Engineer: The target is a bacterial protein containing a methylated-DNA-[protein]-cysteine S-methyltransferase DNA binding domain: MKGTTYGERVVEIARAIPAGRVVTYGDICKAAGGAPMAAQGVSGILGRAYEKGITDIPWHRIVYANGKVWLSEAYAAERLRLYKKEGIALDSKNRIVNFEDIRGF

The starting design is an 83-residue minibinder: SSSLVKDFEDSVKAIKEFLKKEGISFDEFVEAFRIYISGERDKYNKLINKKIKELRKKGLSDEEIDDVLYRAGMAAQQELMSR

This is the structural model for those sequences.
């Protein structure tokens, strides 16, 4: 596409996720114009952007299918702090409460 | 615009030619898309992981593999929808 690459669109879309909203990796892929299998590349694209100095990607607003959240021991406390600040709740299985209501950009 | 349509068609031709030269089946990308729309997620994931392994064995970096998945995915979607 003229003007931007898929990877550039992925980064800009991720950076623009509003506070209090969440999306899946597939949601970002679709918004960037990718067919489904391009979703496999979203996390790597964002990771490489971070390595190149883009530090304002709201990682906590990007979740897995059905609102599932991965809580690594290293990052769980910060992620949960941000969710509390943004009014986002998790259930006992680490899924976003009312996921479909707050899903989107 | 007609220039955007031609650019898309050229990119589809280019990725099909690349896959052919590398001995990597384009038809399996089309099958992956068909499996995806059928909802058979485990089968889909298995086939996509196979394609990723094939591309890695050809020496492609993770960034290059991501680009191939994007381009082959667009081409496969167009191919299946045109049938």

How does it sit?

Analyst: Binder helix 3 sets Phe29 against target Met37, and Phe33 and Tyr36 against target Pro36. Helix 4 brings Tyr44 and Ile48 to target Met37, while helix 5 contributes Glu63, Asp66, Leu69 and Tyr70. All structures and binding effects here are computed, not measured. Each design is compared with the template, the best so far, and residues are the binder's unless I assign them to the target.

Engineer: True or false: p.Tyr70Asp strengthens binding.

Analyst: False; predicted binding weakens. Tyr70 rests against target Tyr6, Gly34 and Ala38 and hydrogen-bonds to target Arg9. Aspartate is probably too short to fill that space, and the binder has no reliable placement.

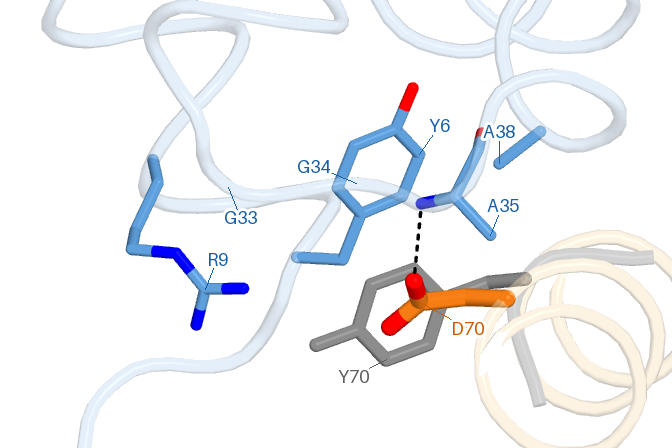
p.Tyr70Asp, with the old side chain gray, the new orange, and target Tyr6, Arg9, Gly34 and Ala38 blue. The close-ups each come from a single predicted structure, whose polar contacts are dashed; the description keeps to bonds found in a majority of the models.

Engineer: Would p.Tyr70Phe be preferred over the template?

Analyst: No, the template is predicted to bind better. The ring stays, yet the pose becomes uncertain, suggesting that the hydroxyl's bond to target Arg9 matters.

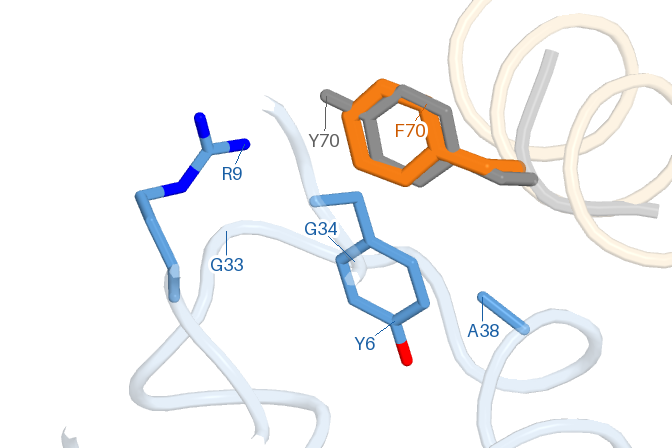
p.Tyr70Phe beside target Tyr6, Arg9 and Ala38.

Engineer: Does p.Gly73Phe make a stronger or weaker binder?

Analyst: Weaker, by prediction. Gly73 in helix 5 grazes target Ala35 and Met37. No clear pose emerges with phenylalanine, perhaps because the ring lacks room.

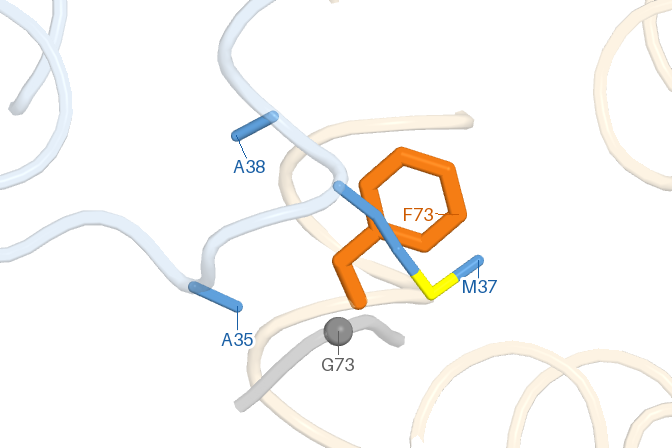
p.Gly73Phe beside target Ala35, Met37 and Ala38.

Engineer: True or false: p.Ala72His improves binding.

Analyst: False; computed binding gets weaker, and the placement is doubtful. Ala72 has no consistent target partner, so contacts don't explain the loss.

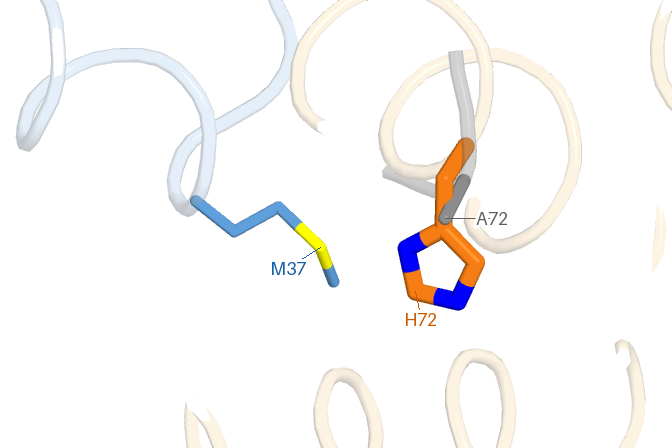
p.Ala72His with target Met37.

Engineer: Would p.Ile48Pro with p.Leu69Val beat the template?

Analyst: No, the template should bind better, as modelled. Both original residues lie against target Met37 and Gln40, and the variant finds no dependable pose. Proline may disrupt helix 4 and valine shortens the reach, but their effects can't be separated.

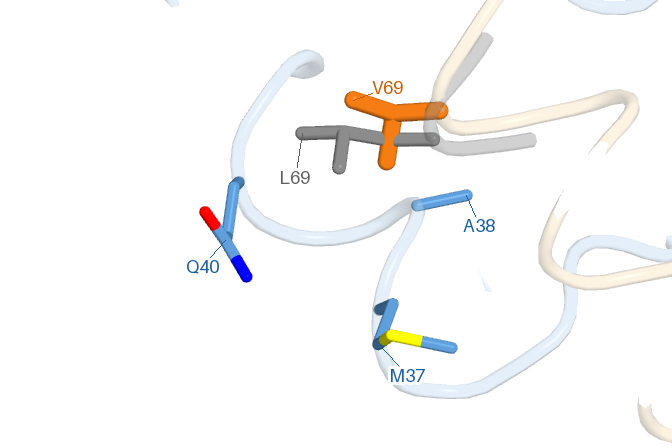
p.Leu69Val beside target Met37, Ala38 and Gln40.

Engineer: With p.Phe33Gln, is binding stronger or weaker?

Analyst: Far stronger in the prediction, and this becomes the template. Phenylalanine leans on target Pro36, whereas glutamine only skims it and target Met37. Leu69 also loses its contact with that methionine. A polar side chain may suit this spot, but the reduced contacts don't explain the gain.

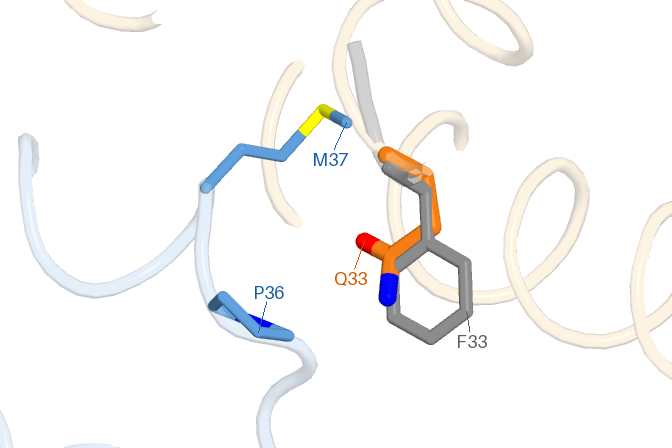
p.Phe33Gln beside target Pro36 and Met37.

Engineer: True or false: p.Leu69Gln strengthens binding.

Analyst: False; predicted binding falls sharply. Leu69 sits against target Gln40, and glutamine leaves the pose unresolved. The position probably needs leucine's nonpolar surface.

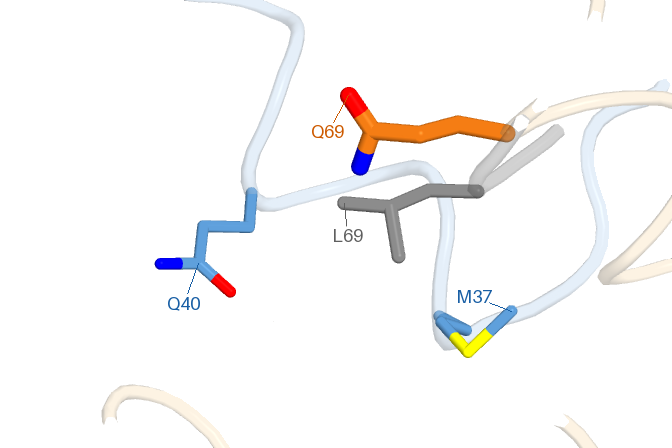
p.Leu69Gln beside target Met37 and Gln40.

Engineer: Would you prefer p.Ala32His plus p.Tyr70Phe to the template?

Analyst: No, the template's modelled binding is far better. Ala32 in helix 3 only brushes target Met37, and the variant can't be placed reliably. Losing the hydroxyl that bonds to target Arg9 is a plausible cause, though histidine's bulk may contribute.

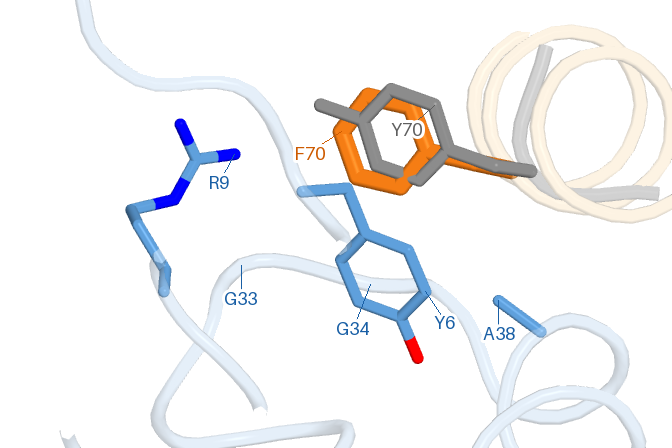
p.Tyr70Phe near target Tyr6, Arg9 and Ala38.

Engineer: Stronger or weaker with p.Ile48Asn and p.Glu63Gly?

Analyst: Much weaker, as computed, with no settled pose. Asparagine puts a polar group where isoleucine meets target Met37 and Gln40. Glycine removes the side chain touching target Arg48 and may loosen helix 5. Either could be responsible.

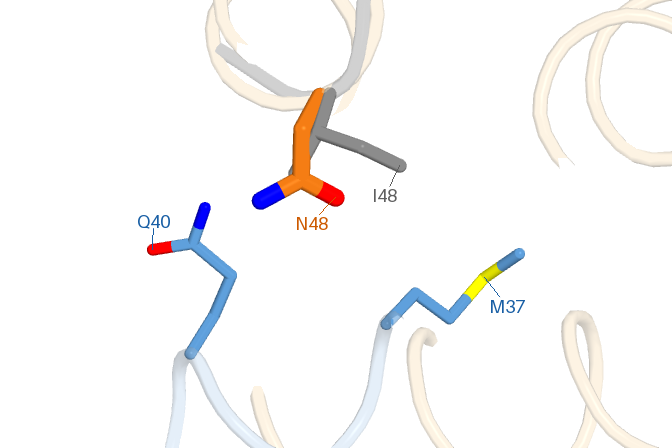
p.Ile48Asn, laid onto the earlier design's pose, with target Met37 and Gln40.

Engineer: True or false: p.Tyr70Phe with p.Gly73Ala tightens binding.

Analyst: False; expected binding is far weaker, and the pose is uncertain. The hydroxyl serving target Arg9 goes again, and an added methyl may crowd target Ala35 and Met37. Alanine's own effect isn't isolated.

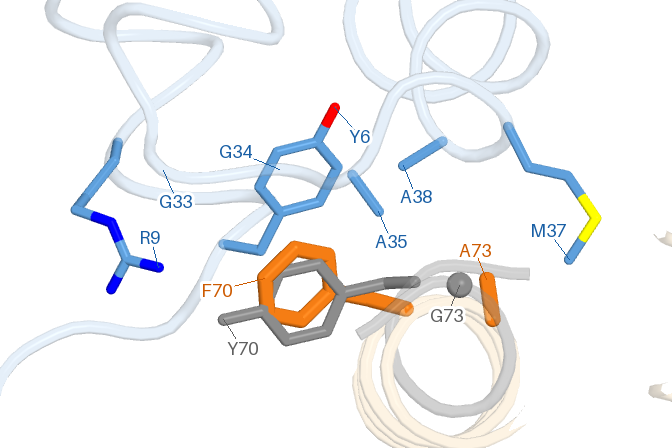
p.Tyr70Phe and p.Gly73Ala beside target Tyr6, Arg9, Ala35 and Met37.

Engineer: Would p.Leu4Phe with p.Glu63Val be preferred?

Analyst: No, the predictions favor the template. Position 4 in helix 1 makes no lasting target contact either way. Valine still touches target Arg48, so losing glutamate's complementary charge may be the cost, although the mutations come together.

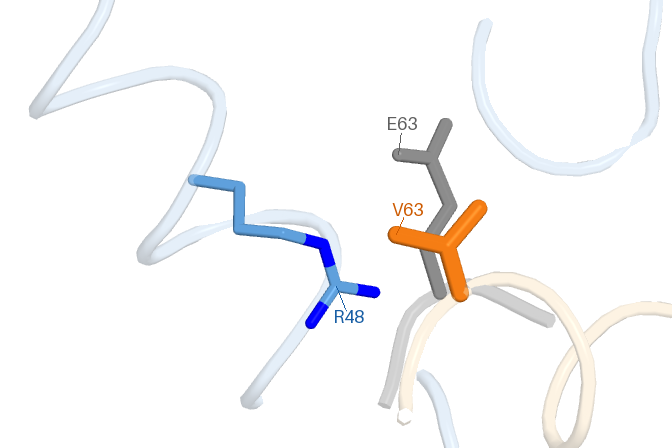
p.Glu63Val beside target Arg48.

Engineer: Would you call p.Ser3Asp stronger or weaker?

Analyst: Neither; predicted binding is comparable, and the template stays. Neither side chain holds a target contact from this part of helix 1.

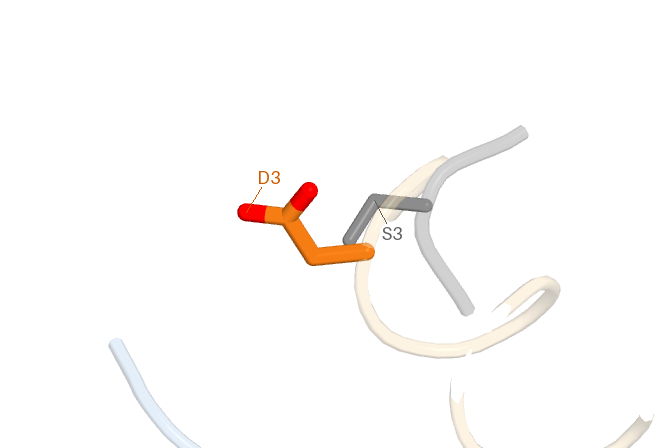
p.Ser3Asp, with the old binder laid onto the new pose and no target residue close enough to draw.

Engineer: True or false: p.Met74Gln strengthens binding.

Analyst: True, modelled binding improves, and the mutation joins the template. Met74 in helix 5 lies against target loop residues Gly34 and Ala35. Glutamine instead hydrogen-bonds to that alanine's backbone, plausibly satisfying an exposed polar group. Gln33 also settles against target Pro36.

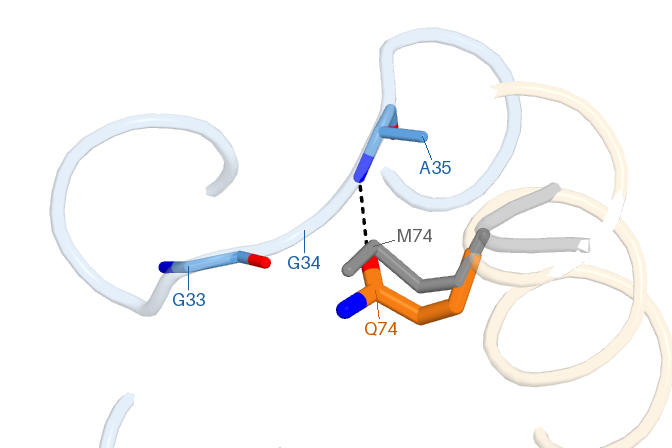
p.Met74Gln beside target Gly33, Gly34 and Ala35.

Engineer: Would p.Val12Ser plus p.Tyr44Phe be preferred over that template?

Analyst: Yes, it is predicted to bind better, and both carry forward. Position 44 gives up its hydrogen bond to the backbone of target Met37, but keeps touching that residue and adds target Pro36, a nonpolar pair that may suit phenylalanine. Ile52 gains contact with target Gln40, while Gln33 slips off target Pro36. Position 12 in helix 2 has no regular target contact, yet neither mutation can take sole credit.

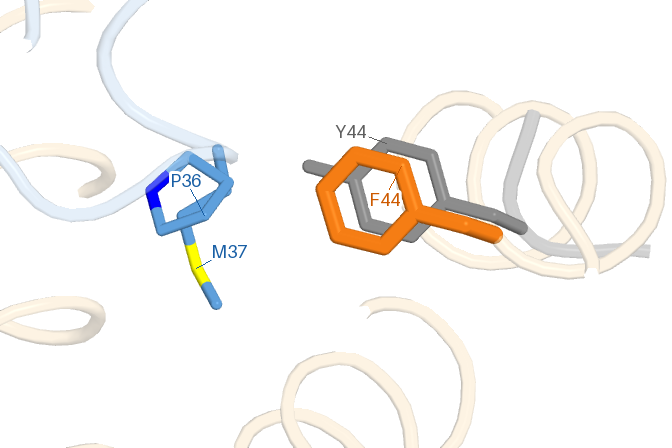
p.Tyr44Phe beside target Pro36 and Met37.

Engineer: Is the binder stronger or weaker with p.Ile15Val?

Analyst: Neither; computed binding is similar, so Ile15 stays. This trims a helix 2 side chain with no stable target contact before or after.

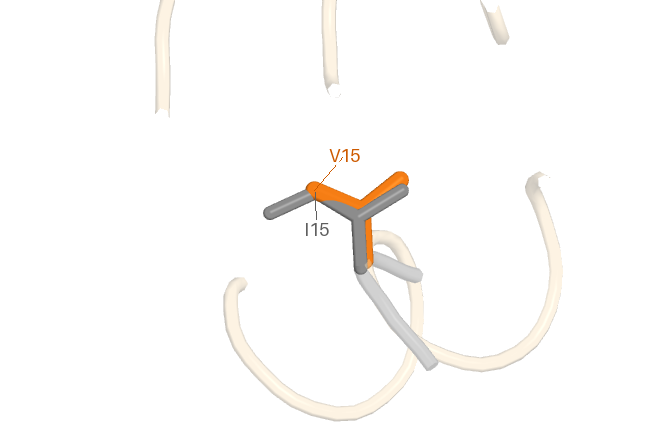
p.Ile15Val, with no target residue close enough to draw.

Engineer: True or false: p.Leu4Lys improves binding.

Analyst: False; predicted binding is essentially unchanged, and the template stands. Neither residue consistently reaches the target. Ile52 loses its contact with target Gln40, apparently at little cost.

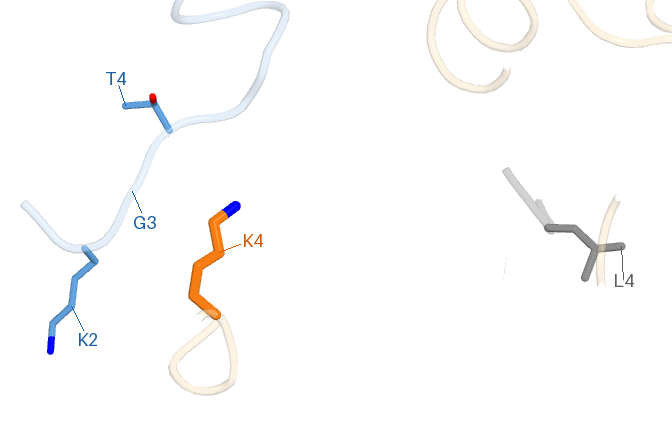
p.Leu4Lys, with the old binder laid onto the new pose, near target Lys2, Gly3 and Thr4.

Engineer: Would p.Gln74Glu engage the target better than the template?

Analyst: No, the template is expected to bind better. The backbone hydrogen bond to target Ala35 gives way to a glancing touch. Glutamate is similar in size but charged and lacks the amide's donor group, which may be what this loop needs.

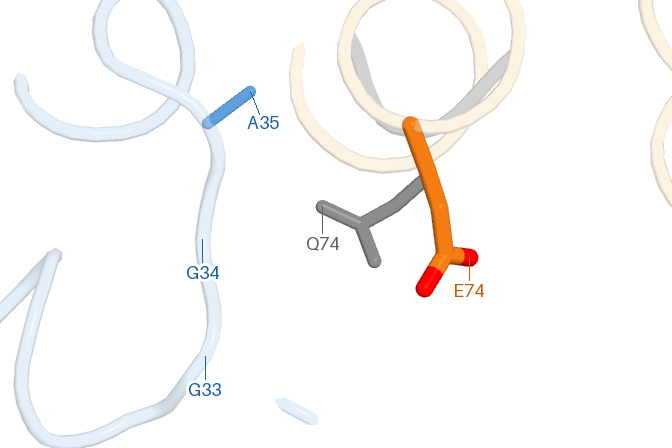
p.Gln74Glu beside target Gly33, Gly34 and Ala35.

Engineer: Stronger or weaker with p.Glu63Asp and p.Tyr70Leu?

Analyst: Far weaker, by prediction, even though Asp63 gains a salt bridge to target Arg48. Leu70 still meets target Tyr6 and Ala38, but loses target Gly34 and the bond to target Arg9. Gln74 also loses its bond to target Ala35. Those losses probably outweigh the new bridge.

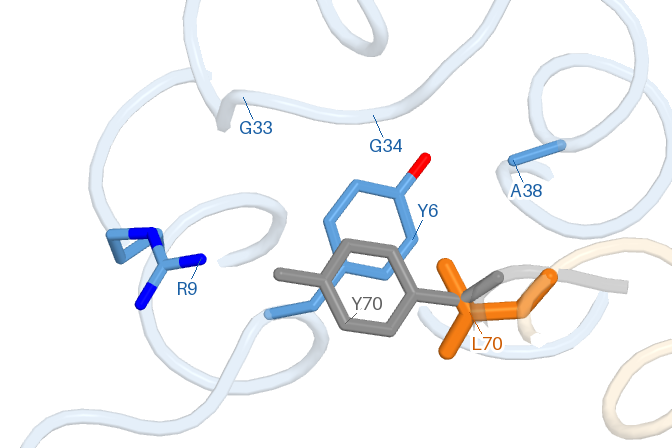
p.Tyr70Leu beside target Tyr6, Arg9, Gly34 and Ala38.

Engineer: True or false: p.Gln77Glu strengthens binding.

Analyst: False; modelled binding is about the same, so Gln77 stays. Both residues rest against target Ala35 from helix 5, suggesting that this contact tolerates a negative charge.

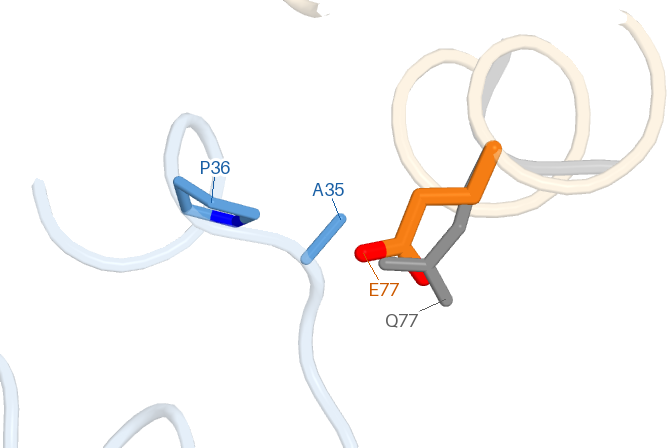
p.Gln77Glu beside target Ala35 and Pro36.

Engineer: Which design comes out best overall?

Analyst: The one carrying p.Val12Ser, p.Phe33Gln, p.Tyr44Phe and p.Met74Gln. It has a confidently modelled interface and is predicted to bind far better than the start. Its sequence is: SSSLVKDFEDSSKAIKEFLKKEGISFDEFVEAQRIYISGERDKFNKLINKKIKELRKKGLSDEEIDDVLYRAGQAAQQELMSR

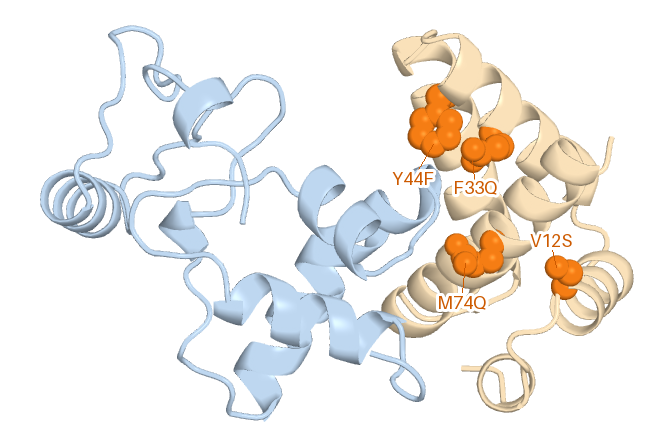
The final complex, with the target pale blue, the binder pale orange and side chains that differ from the start as orange spheres.

Engineer: What does this target want from a binder?

Analyst: The predictions favor aromatic and aliphatic cover over target Pro36, Met37 and Gln40, supplied by Phe29, Tyr36, Phe44, Ile48, Ile52 and Leu69. At nearby position 33, however, they strongly prefer glutamine to phenylalanine. Along helix 5, they favor Tyr70, with both its ring and its hydroxyl for target Arg9, and a neutral amide at 74 for the backbone of target Ala35. Acidic Glu63 and Asp66 face target Arg48, with Asp66 forming a salt bridge.

They argue against replacing Tyr70, putting bulky rings at 72 or 73, glutamine at 69, or glutamate at 74. Replacing Ile48 or removing the charge at 63 also looks unfavorable, though that evidence comes only from paired mutations.